Changing an antibody Fv against an SRPBCC domain protein

The target is an SRPBCC domain-containing protein from an Ignavibacteria bacterium.

Target sequence: MFTYARTFNAPLTKVWDCYTKEEHLTKWWGPKGFTFLSCKVDMRPGGTFHYGMQGPDGAVMWGMLRYREVVPYQKLVFITEFSDEEGNATRHPLAATWPLQTMTIATFTEAEGKTTISFEVRPIEASQDELQTFASAHGGMNVGTNGMFDMLDGYLTSTMG

Starting Fv, with heavy and light chains each numbered sequentially: VH: QVQLVQSGAEVKKPGSSVKVSCKASGYTFIYYAINWVRQAPGQGLEWMGRILPFFGITDYNGKFKGRVTITADKSTSTAYMELSSLRSEDTAVYYCARSGFNGYALAYWGQGTLVTVSS VL: DIVMTQTPLSLPVTPGEPASISCRSSKSLEELGGYNQLYWYLQKPGQSPQLLIYQISNRASGVPDRFSGSGSGTDFTLKISRVEAEDVGVYYCAQLYDGLITFGGGTKVEIK

Structure prediction before any mutation:
């Protein structure tokens, strides 16, 4: 299981809106250096976030978040998978033993005008090889999340002010 | 711009090991594979293996039978290739090369590192 | 494993004339499950290799349109419609199979 937490100097309502509204997600979410080709968000239990993103070298990535729980200002539970443009689940193109699906539980808490996002990620119904690959990726997930949340932090301070 | 800058030339004795570095810049290091390719004098290109830094996954050319180890340090954006139990036949220029996010095209290459193995 | 055979090994050319390089794989797309990825690289004298063609026929950024790639199954071709002096060097085909990259032996193109 991968765990992460970060505190933002912003009120809970702003941080929640940035994490749950399409108009905000398009400004910060995703791997650093990638831009959206498509972003479609249905923020409800049973809803989805289907994205297409393009990297600086022109490579295109499609993926899907499938929401299981949306508890306003408190909690998101969702399943993450890579996909094709039509939304069908696919394997990672270079890492065949990356788990097909992972589950994230994200919690949002506020103290002294600051918001902490804490989350845990675990593979779902993964083979032994997939569990090993997921464990090996903890360092990469940490660096990637730091980069993505640096973008969120910049967005919160410059735009949501 | 994408740059891959390799460590300098080395002279090694048979039976020893060499570790070549490849410092990446101009892109987000963890999202792209780093490949190692060598070229003996007067010979063609030979793929040695790759690492996917985000995942920590490596794939190796079985020809080397565990003599090659590829690693990455995400904090310094640097990949390493270590070749052990060196022989004179391992004298070559060693290149690092970056593939695209979801492909195997080696679009960016380091300048190469000459490793000379002499008795 | 895959063996990539390039012909010719050496190709002396006159500037302005066409050139053609062949690459044959020991395994076809059917044997590889449809993941046959073929690439061409050019290594100019004293330089690192550079990507020329990816996925059989797509030119890499900055590559002149006098270069074209084609082929299917086990047989692939790189063509240069009008060779220029800057095109000298060693050309390599490469194929991806089962996560592994295999290079051809190279074709040296030089001016007569």
């Amino acid at each position: 299981m991968f765990t992460y937490a970060r505190t933002f100097n912003a009120p809970l309502t702003k941080v929640w809106d940035c994490y749950t509204k399409e108009e905000h997600l398009t400004k910060w979410w995703g791997p650093k250096g990638f831009t959206f080709l498509s972003c479609k968000v249905d923020m409800r239990p049973g809803g989805t976030f289907h994205y297409g993103m393009q990297g600086p070298d022109g490579a295109v990535m499609w993926g899907m978040l499938r929401y299981r729980e949306v508890v306003p200002y408190q909690k998101l539970v969702f399943i993450t998978e890579f996909s094709d443009e039509e939304g069908n689940a696919t394997r990672h193109p270079l890492a065949a033993t990356w788990p097909l699906q992972t589950m994230t539980i994200a919690t949002f808490t506020e103290a002294e005008g600051k918001t902490t996002i804490s989350f845990e990620v675990r593979p779902i119904e993964a083979s032994q090889d997939e569990l090993q690959t997921f464990a090996s990726a903890h360092g990469g997930m940490n660096v990637g999340t730091n980069g993505m949340f640096d973008m969120l932090d910049g967005y919160l301070t410059s735009t949501m002010g | 711009q994408v740059q891959l800058v390799q460590s300098g030339a080395e002279v090694k004795k048979p039976g020893s090991s060499v570790k070549v570095s490849c410092k990446a810049s101009g892109y987000t290091f963890i999202y792209y594979a780093i490949n190692w390719v060598r070229q003996a004098p007067g010979q063609g290109l030979e793929w040695m293996g790759r690492i996917l830094p985000f995942f920590g996954i490596t794939d190796y050319n079985g020809k080397f039978k565990g003599r090659v180890t590829i690693t990455a340090d995400k904090s310094t954006s640097t990949a390493y290739m270590e070749l052990s139990s060196l022989r004179s036949e391992d004298t070559a220029v060693y290149y690092c090369a970056r593939s695209g996010f979801n492909g195997y095209a080696l679009a960016y290459w380091g300048q190469g590192t000459l490793v000379t193995v002499s008795s | 494993d895959i063996v990539m055979t390039q012909t010719p090994l050496s190709l002396p050319v006159t500037p302005g004339e066409p050139a053609s390089i062949s690459c044959r794989s020991s395994k076809s797309l059917e044997e590889l499950g449809g993941y046959n990825q073929l690439y061409w690289y050019l290594q100019k004298p004293g330089q690192s290799p550079q990507l020329l063609i990816y996925q059989i026929s797509n030119r890499a950024s900055g590559v002149p349109d006098r270069f074209s790639g084609s082929g299917s199954g086990t047989d692939f071709t790189l063509k240069i419609s009008r060779v220029e002096a800057e095109d000298v060097g060693v050309y390599y085909c490469a194929q991806l199979y089962d996560g592994l990259i295999t290079f051809g032996g190279g074709t040296k193109v030089e001016i007569k």

All structures and effects of sequence changes here are computed predictions, not measurements.

Trial 1. Problem: In the starting design, heavy Y31 in CDR-H1 rests against target P31, and heavy G56 in CDR-H2 grazes target S136. Is heavy Y31V+G56S predicted to help or hurt binding?

Solution: It hurts predicted binding badly. The variant has no reliable placement on the target. Valine may cover the proline less well than a ring, but either change could be responsible.

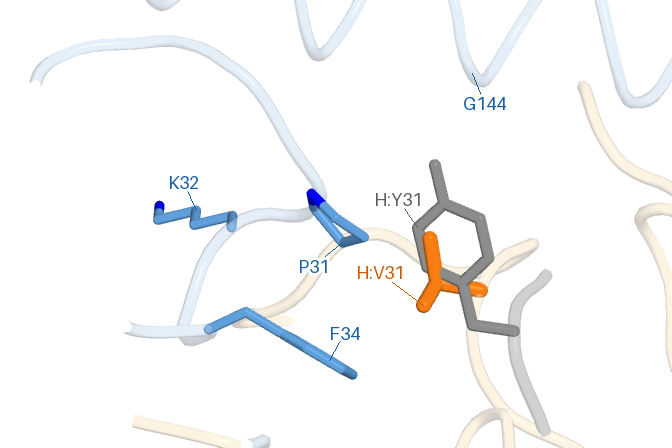
Heavy Y31V near target P31, K32, F34 and G144, with the old side chain gray, the new one orange and the target blue. The close-ups each come from a single predicted structure, whose polar contacts are dashed; the discussion ignores those that don't recur across predictions.

Trial 2. Problem: In CDR-H1, heavy I30 touches target V143 and heavy Y32 lies against target D57. Would you class heavy I30A+Y32F as affinity-enhancing, reducing or neutral in the prediction?

Solution: Strongly affinity-reducing, as predicted, with no dependable pose. Alanine offers less hydrophobic surface and phenylalanine lacks a hydroxyl that could suit an acidic neighbor, so both are plausible causes.

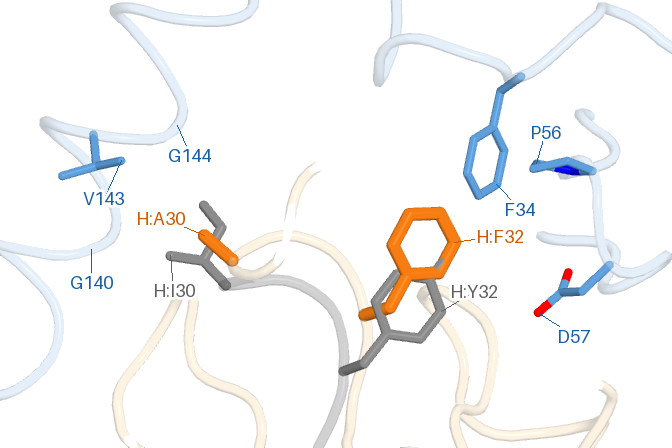
Heavy I30A+Y32F with target F34, P56, D57 and V143.

Trial 3. Problem: Heavy Y31 contacts target P31, while heavy G100 in CDR-H3 brushes target D57 and L94. Is heavy Y31D+G100N worth synthesizing for tighter predicted binding?

Solution: Probably not; predicted binding looks about the same. Heavy D31 only skims the proline, and heavy N100 finds no steady partner. Hydrogen bonds from heavy T28 and N102 to the target backbone also disappear. The contacts do not explain why these losses cost so little.

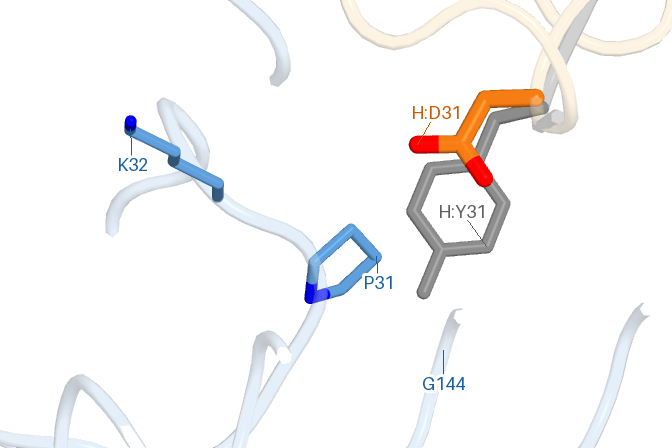
Heavy Y31D beside target P31, K32 and G144.

Trial 4. Problem: In CDR-H2, heavy R50 hydrogen-bonds to the backbone of target L94, and heavy G56 grazes target S136. Would heavy R50S+G56V count as affinity maturation in the prediction?

Solution: No, it sharply erodes predicted affinity, and the pose becomes uncertain. Serine may be too short to reach the target backbone, or branched valine may strain a turn that suits glycine.

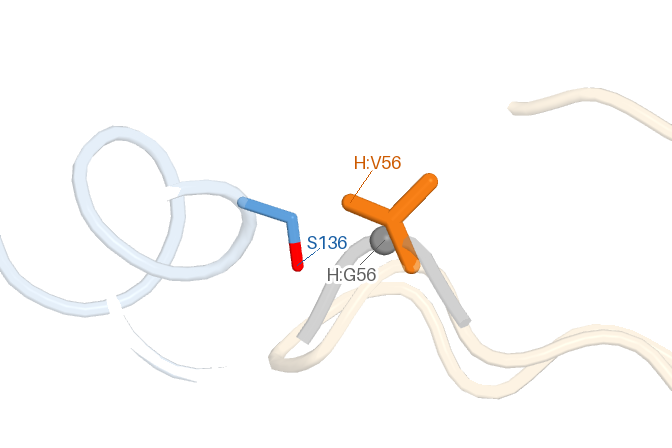
Heavy G56V next to target S136.

Trial 5. Problem: Heavy F55 in CDR-H2 nestles against H92, A95 and W98 of a target loop. How is heavy F55I expected to compare with the working design, still the starting sequence?

Solution: It probably underperforms by a wide margin, and no convincing pose emerges. Isoleucine is also hydrophobic, so this lone change suggests that the site needs the size and flat shape of the ring.

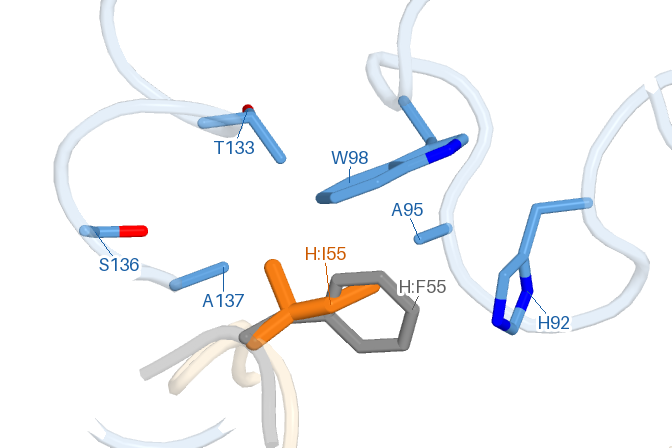
Heavy F55I among target H92, A95, W98 and A137.

Trial 6. Problem: Heavy Y31 meets target P31, and heavy F54 in CDR-H2 covers A137, G140 and M141 on a target helix. Is predicted binding better after heavy Y31F+F54D, or not?

Solution: Not better: it is predicted to be far worse, with no trustworthy pose. A charge on that nonpolar helix face is likely costly, although the lost tyrosine hydroxyl may contribute.

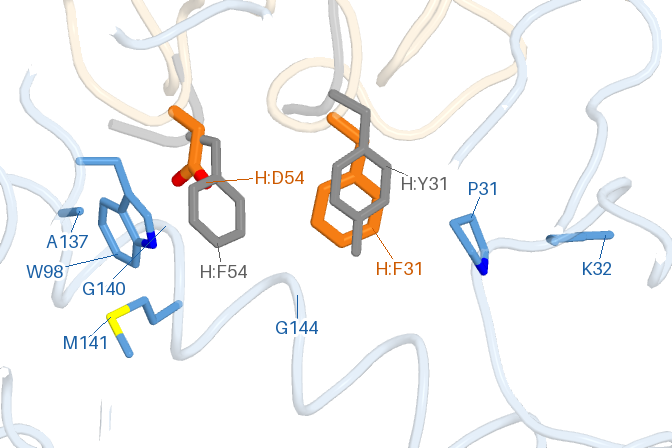
Heavy Y31F+F54D with target P31, A137, G140 and M141.

Trial 7. Problem: Heavy I57 in CDR-H2 touches target A95, while light G99 in CDR-L3 has no steady target contact. Does heavy I57L + light G99Y hurt or help predicted binding?

Solution: It helps in the prediction, and both changes enter the working design. Heavy L57 keeps target A95 and reaches T133, while light Y99 settles against target L94 and A96. Added cover for this nonpolar loop is a likely reason, though neither change is tested alone.

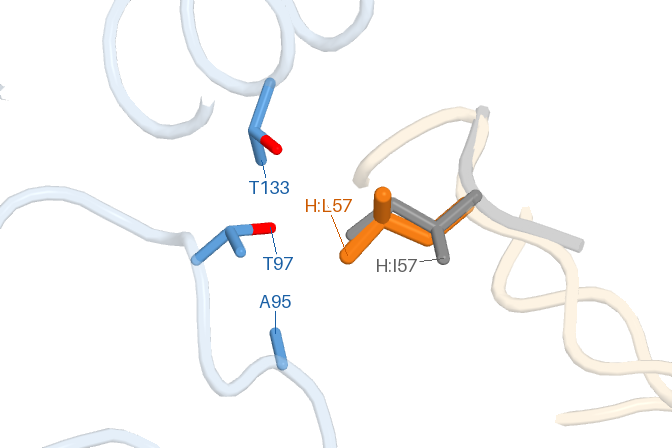
Heavy I57L near target A95, T97 and T133.

Trial 8. Problem: Heavy Y32 adjoins target D57, and heavy F55 sits against target H92, A95 and W98. Categorize the predicted effect of heavy Y32D+F55Y on affinity.

Solution: Predicted to be strongly affinity-reducing, with no reliable pose. The new aspartate may repel target D57, and the added hydroxyl may crowd the site around heavy position 55.

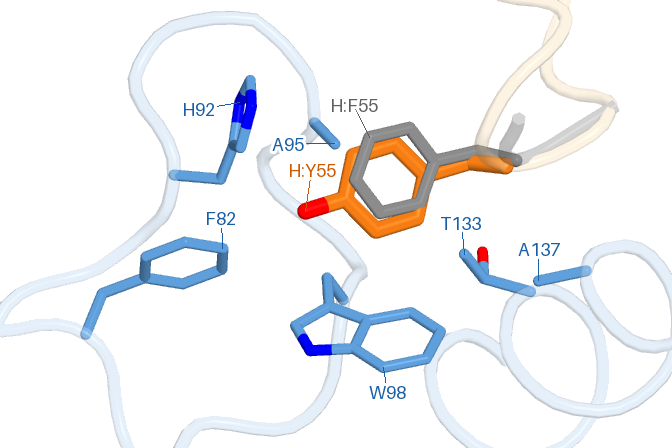
Heavy F55Y, laid onto the earlier design's pose, with target F82, H92, A95 and W98.

Trial 9. Problem: Heavy F55 contacts target H92, A95 and W98. Heavy R98, at the base of CDR-H3, only grazes target D57 in the working design. Do the predictions make heavy F55H+R98H worth synthesizing?

Solution: No, it is expected to bind much worse, and its placement is uncertain. Histidine is smaller and more polar than phenylalanine, and it also gives up arginine's reach and dependable positive charge. Either loss could matter.

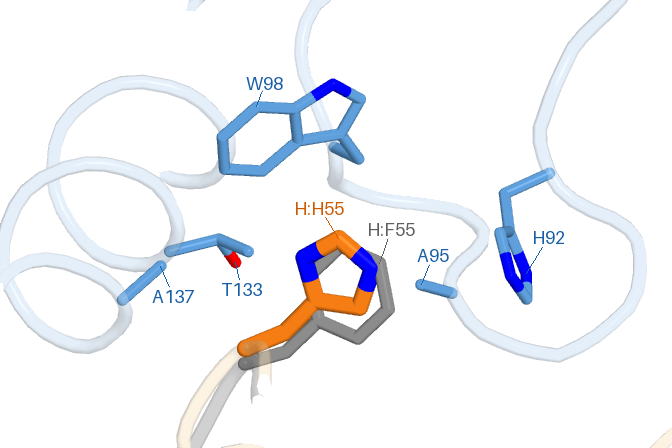
Heavy F55H, laid onto the earlier design's pose, with target H92, A95 and W98.

Trial 10. Problem: Heavy Y104 in CDR-H3 leans on target L94 and hydrogen-bonds to the backbone of target P93. Would heavy Y104F be predicted to mature affinity?

Solution: Yes, it matures predicted affinity and joins the working design. The ring stays on target L94 while the hydrogen bond goes. Perhaps that bond does not repay the cost of stripping water from a hydroxyl in nonpolar surroundings.

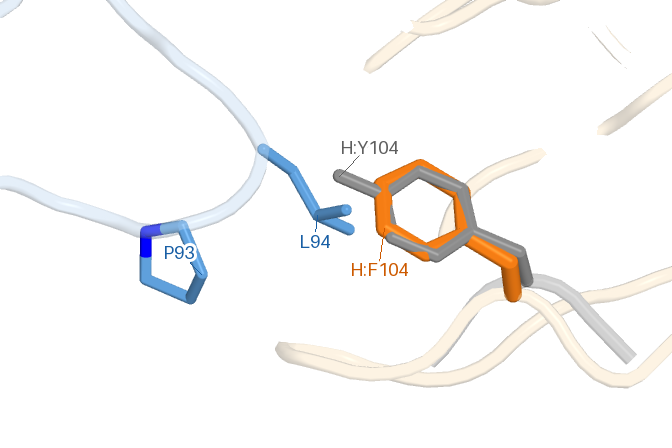
Heavy Y104F beside target P93 and L94.

Trial 11. Problem: Heavy F55 still touches target H92, A95 and W98, and now has a backbone hydrogen bond to target S136. Evaluate the predicted effect of heavy F55I on the current working design.

Solution: It probably falls far short of the working design. Heavy I55 touches target W98 and A137 but gives up H92, A95 and the hydrogen bond. Heavy L52, L57 and K74 also lose contacts, suggesting that the ring helps seat its neighbors.

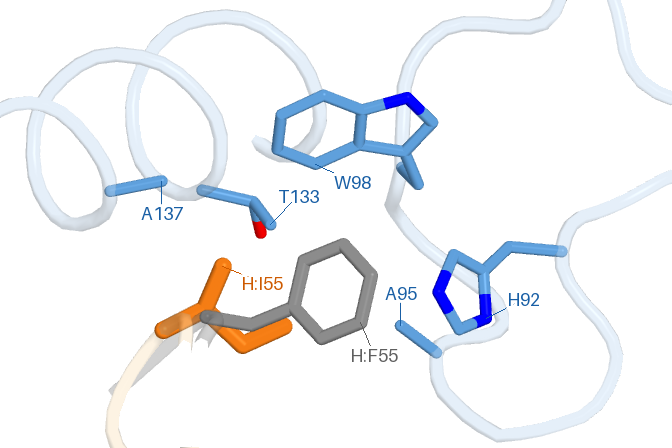
Heavy F55I with target H92, A95, W98, T133 and A137.

Trial 12. Problem: Heavy T28 in CDR-H1 hydrogen-bonds to the backbone of target K32, and heavy G56 brushes target S136. Does heavy T28E+G56S make predicted binding better, or not?

Solution: Better, yes, in the prediction, and both changes are carried forward. Heavy E28 now lies against target K32, while heavy S56 still only brushes target S136. Heavy L57 loses target T133, and a salt bridge from heavy R98 to target D57 is lost. Attraction between glutamate and lysine might explain the gain, but no salt bridge appears between them and neither change is isolated. Serine being tolerated here points tentatively to heavy Y31V as the trouble in trial 1.

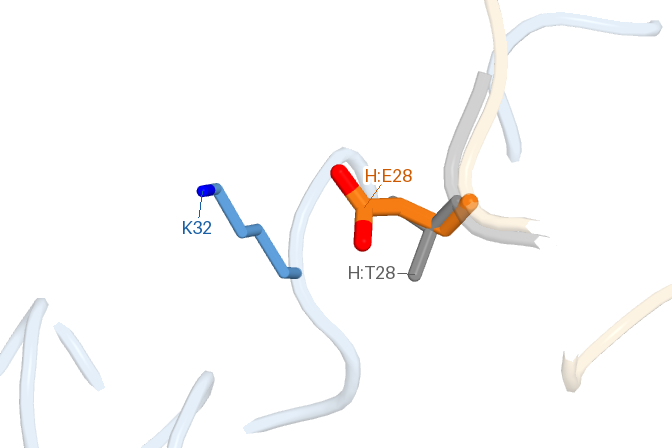
Heavy T28E next to target K32.

Trial 13. Problem: Heavy F54 covers target A137, G140 and M141, and heavy F104 rests on target L94. Say whether heavy F54N+F104V helps or hurts predicted binding.

Solution: It hurts greatly in the prediction. Heavy N54 touches target G140 and hydrogen-bonds to its backbone but leaves A137 and M141, while heavy V104 hardly reaches target L94. Heavy Y31, R50 and F55 gain contacts as heavy E28 and K74 lose some. The gains apparently cannot replace the nonpolar cover of the rings.

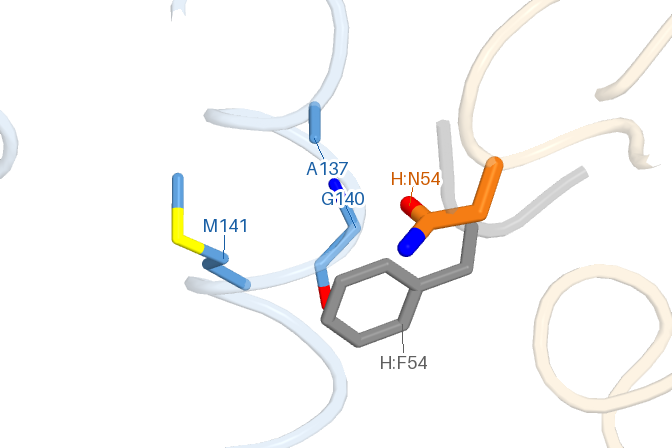
Heavy F54N against target A137, G140 and M141.

Trial 14. Problem: Heavy Y31 sits on target P31, and heavy F54 spans target A137, G140 and M141. Which predicted category fits heavy Y31F+F54V: enhancing, reducing or neutral?

Solution: Reducing, with a large drop in predicted affinity. Heavy F31 shifts to target V143 and G144, heavy V54 keeps only target G140, and other contacts rearrange. Valine seems too small to span the helix face, though the displaced ring at heavy position 31 may share the blame.

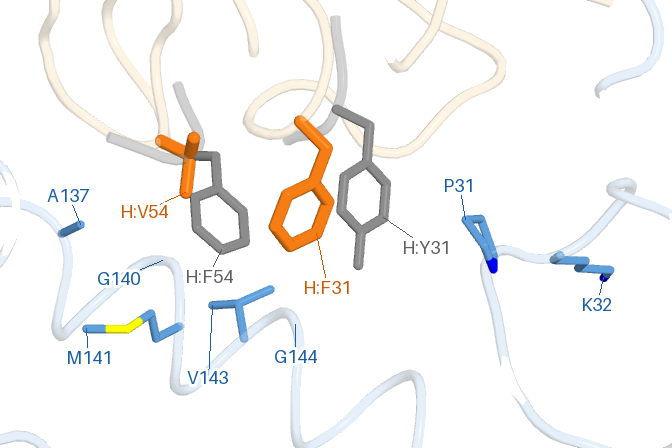
Heavy Y31F+F54V with target P31, A137, G140, M141, V143 and G144.

Trial 15. Problem: Heavy F54 lies on target A137, G140 and M141, and heavy F55 on target H92, A95 and W98. If the goal is tighter predicted binding, is heavy F54Q+F55I worth making?

Solution: No, it is predicted to bind far worse. Heavy Q54 makes only glancing contacts. Heavy I55 touches target W98 and A137 and keeps the backbone bond to S136, but loses H92 and A95. The salt bridge from heavy R98 to target D57 returns, while heavy L52, K74 and F101 lose contacts. Heavy F55I is damaging alone, so the glutamine's share is unclear.

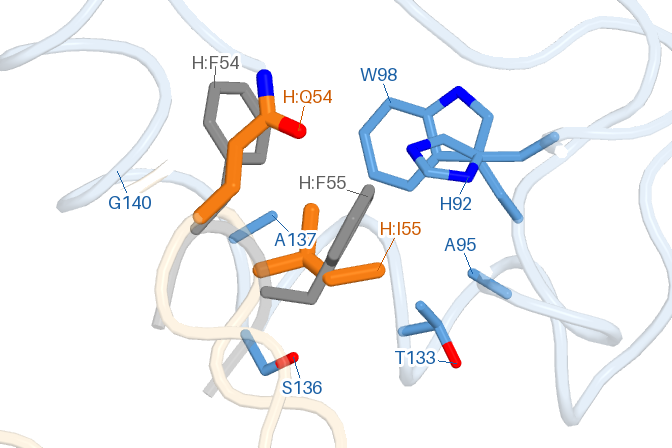
Heavy F54Q+F55I among target H92, A95, W98, A137 and G140.

The best design overall comes from trial 12 and carries heavy T28E+G56S+I57L+Y104F + light G99Y. It is predicted to bind far better than the start, with a confidently modelled interface.

Final sequence: VH: QVQLVQSGAEVKKPGSSVKVSCKASGYEFIYYAINWVRQAPGQGLEWMGRILPFFSLTDYNGKFKGRVTITADKSTSTAYMELSSLRSEDTAVYYCARSGFNGFALAYWGQGTLVTVSS VL: DIVMTQTPLSLPVTPGEPASISCRSSKSLEELGGYNQLYWYLQKPGQSPQLLIYQISNRASGVPDRFSGSGSGTDFTLKISRVEAEDVGVYYCAQLYDYLITFGGGTKVEIK

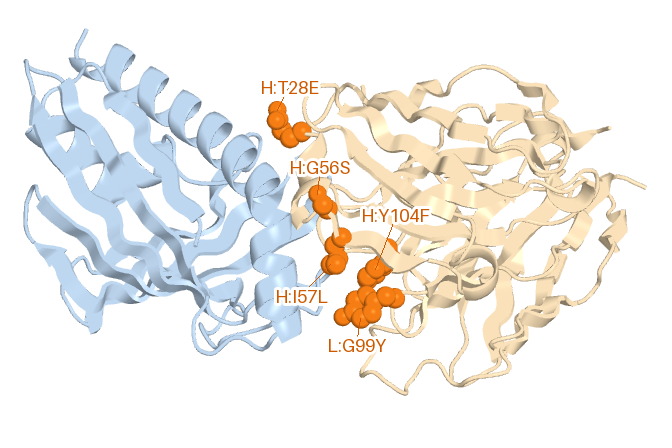
The whole final complex, with the target pale blue, the binder pale orange and side chains that differ from the start as orange spheres.

The predictions favor broad nonpolar cover of the target's H92 to W98 loop and neighboring helix. Phenylalanine at heavy 55 has the firmest support, and phenylalanine beats tyrosine at heavy 104, against target L94. Phenylalanine also appears preferred at heavy 54, over target A137, G140 and M141, although it is never changed alone. Heavy L57 and light Y99 are favored as a pair along the loop, and heavy E28, beside target K32, is favored together with heavy S56.

The modelled interface also rests on positions never varied: hydrophobic heavy L52 on target L94 and A95, aromatic heavy F101 on target F34, A59 and M61, polar heavy N102 at the backbone of target V60, and heavy framework K74 along the helix. Heavy I30, Y31, Y32, R50 and R98 are prudent to keep, though the evidence comes only from paired changes and one pair containing heavy Y31D is neutral. Above all, the predictions argue against smaller or more polar side chains at heavy 54 and 55, and against trading ring contacts for a hydrogen bond.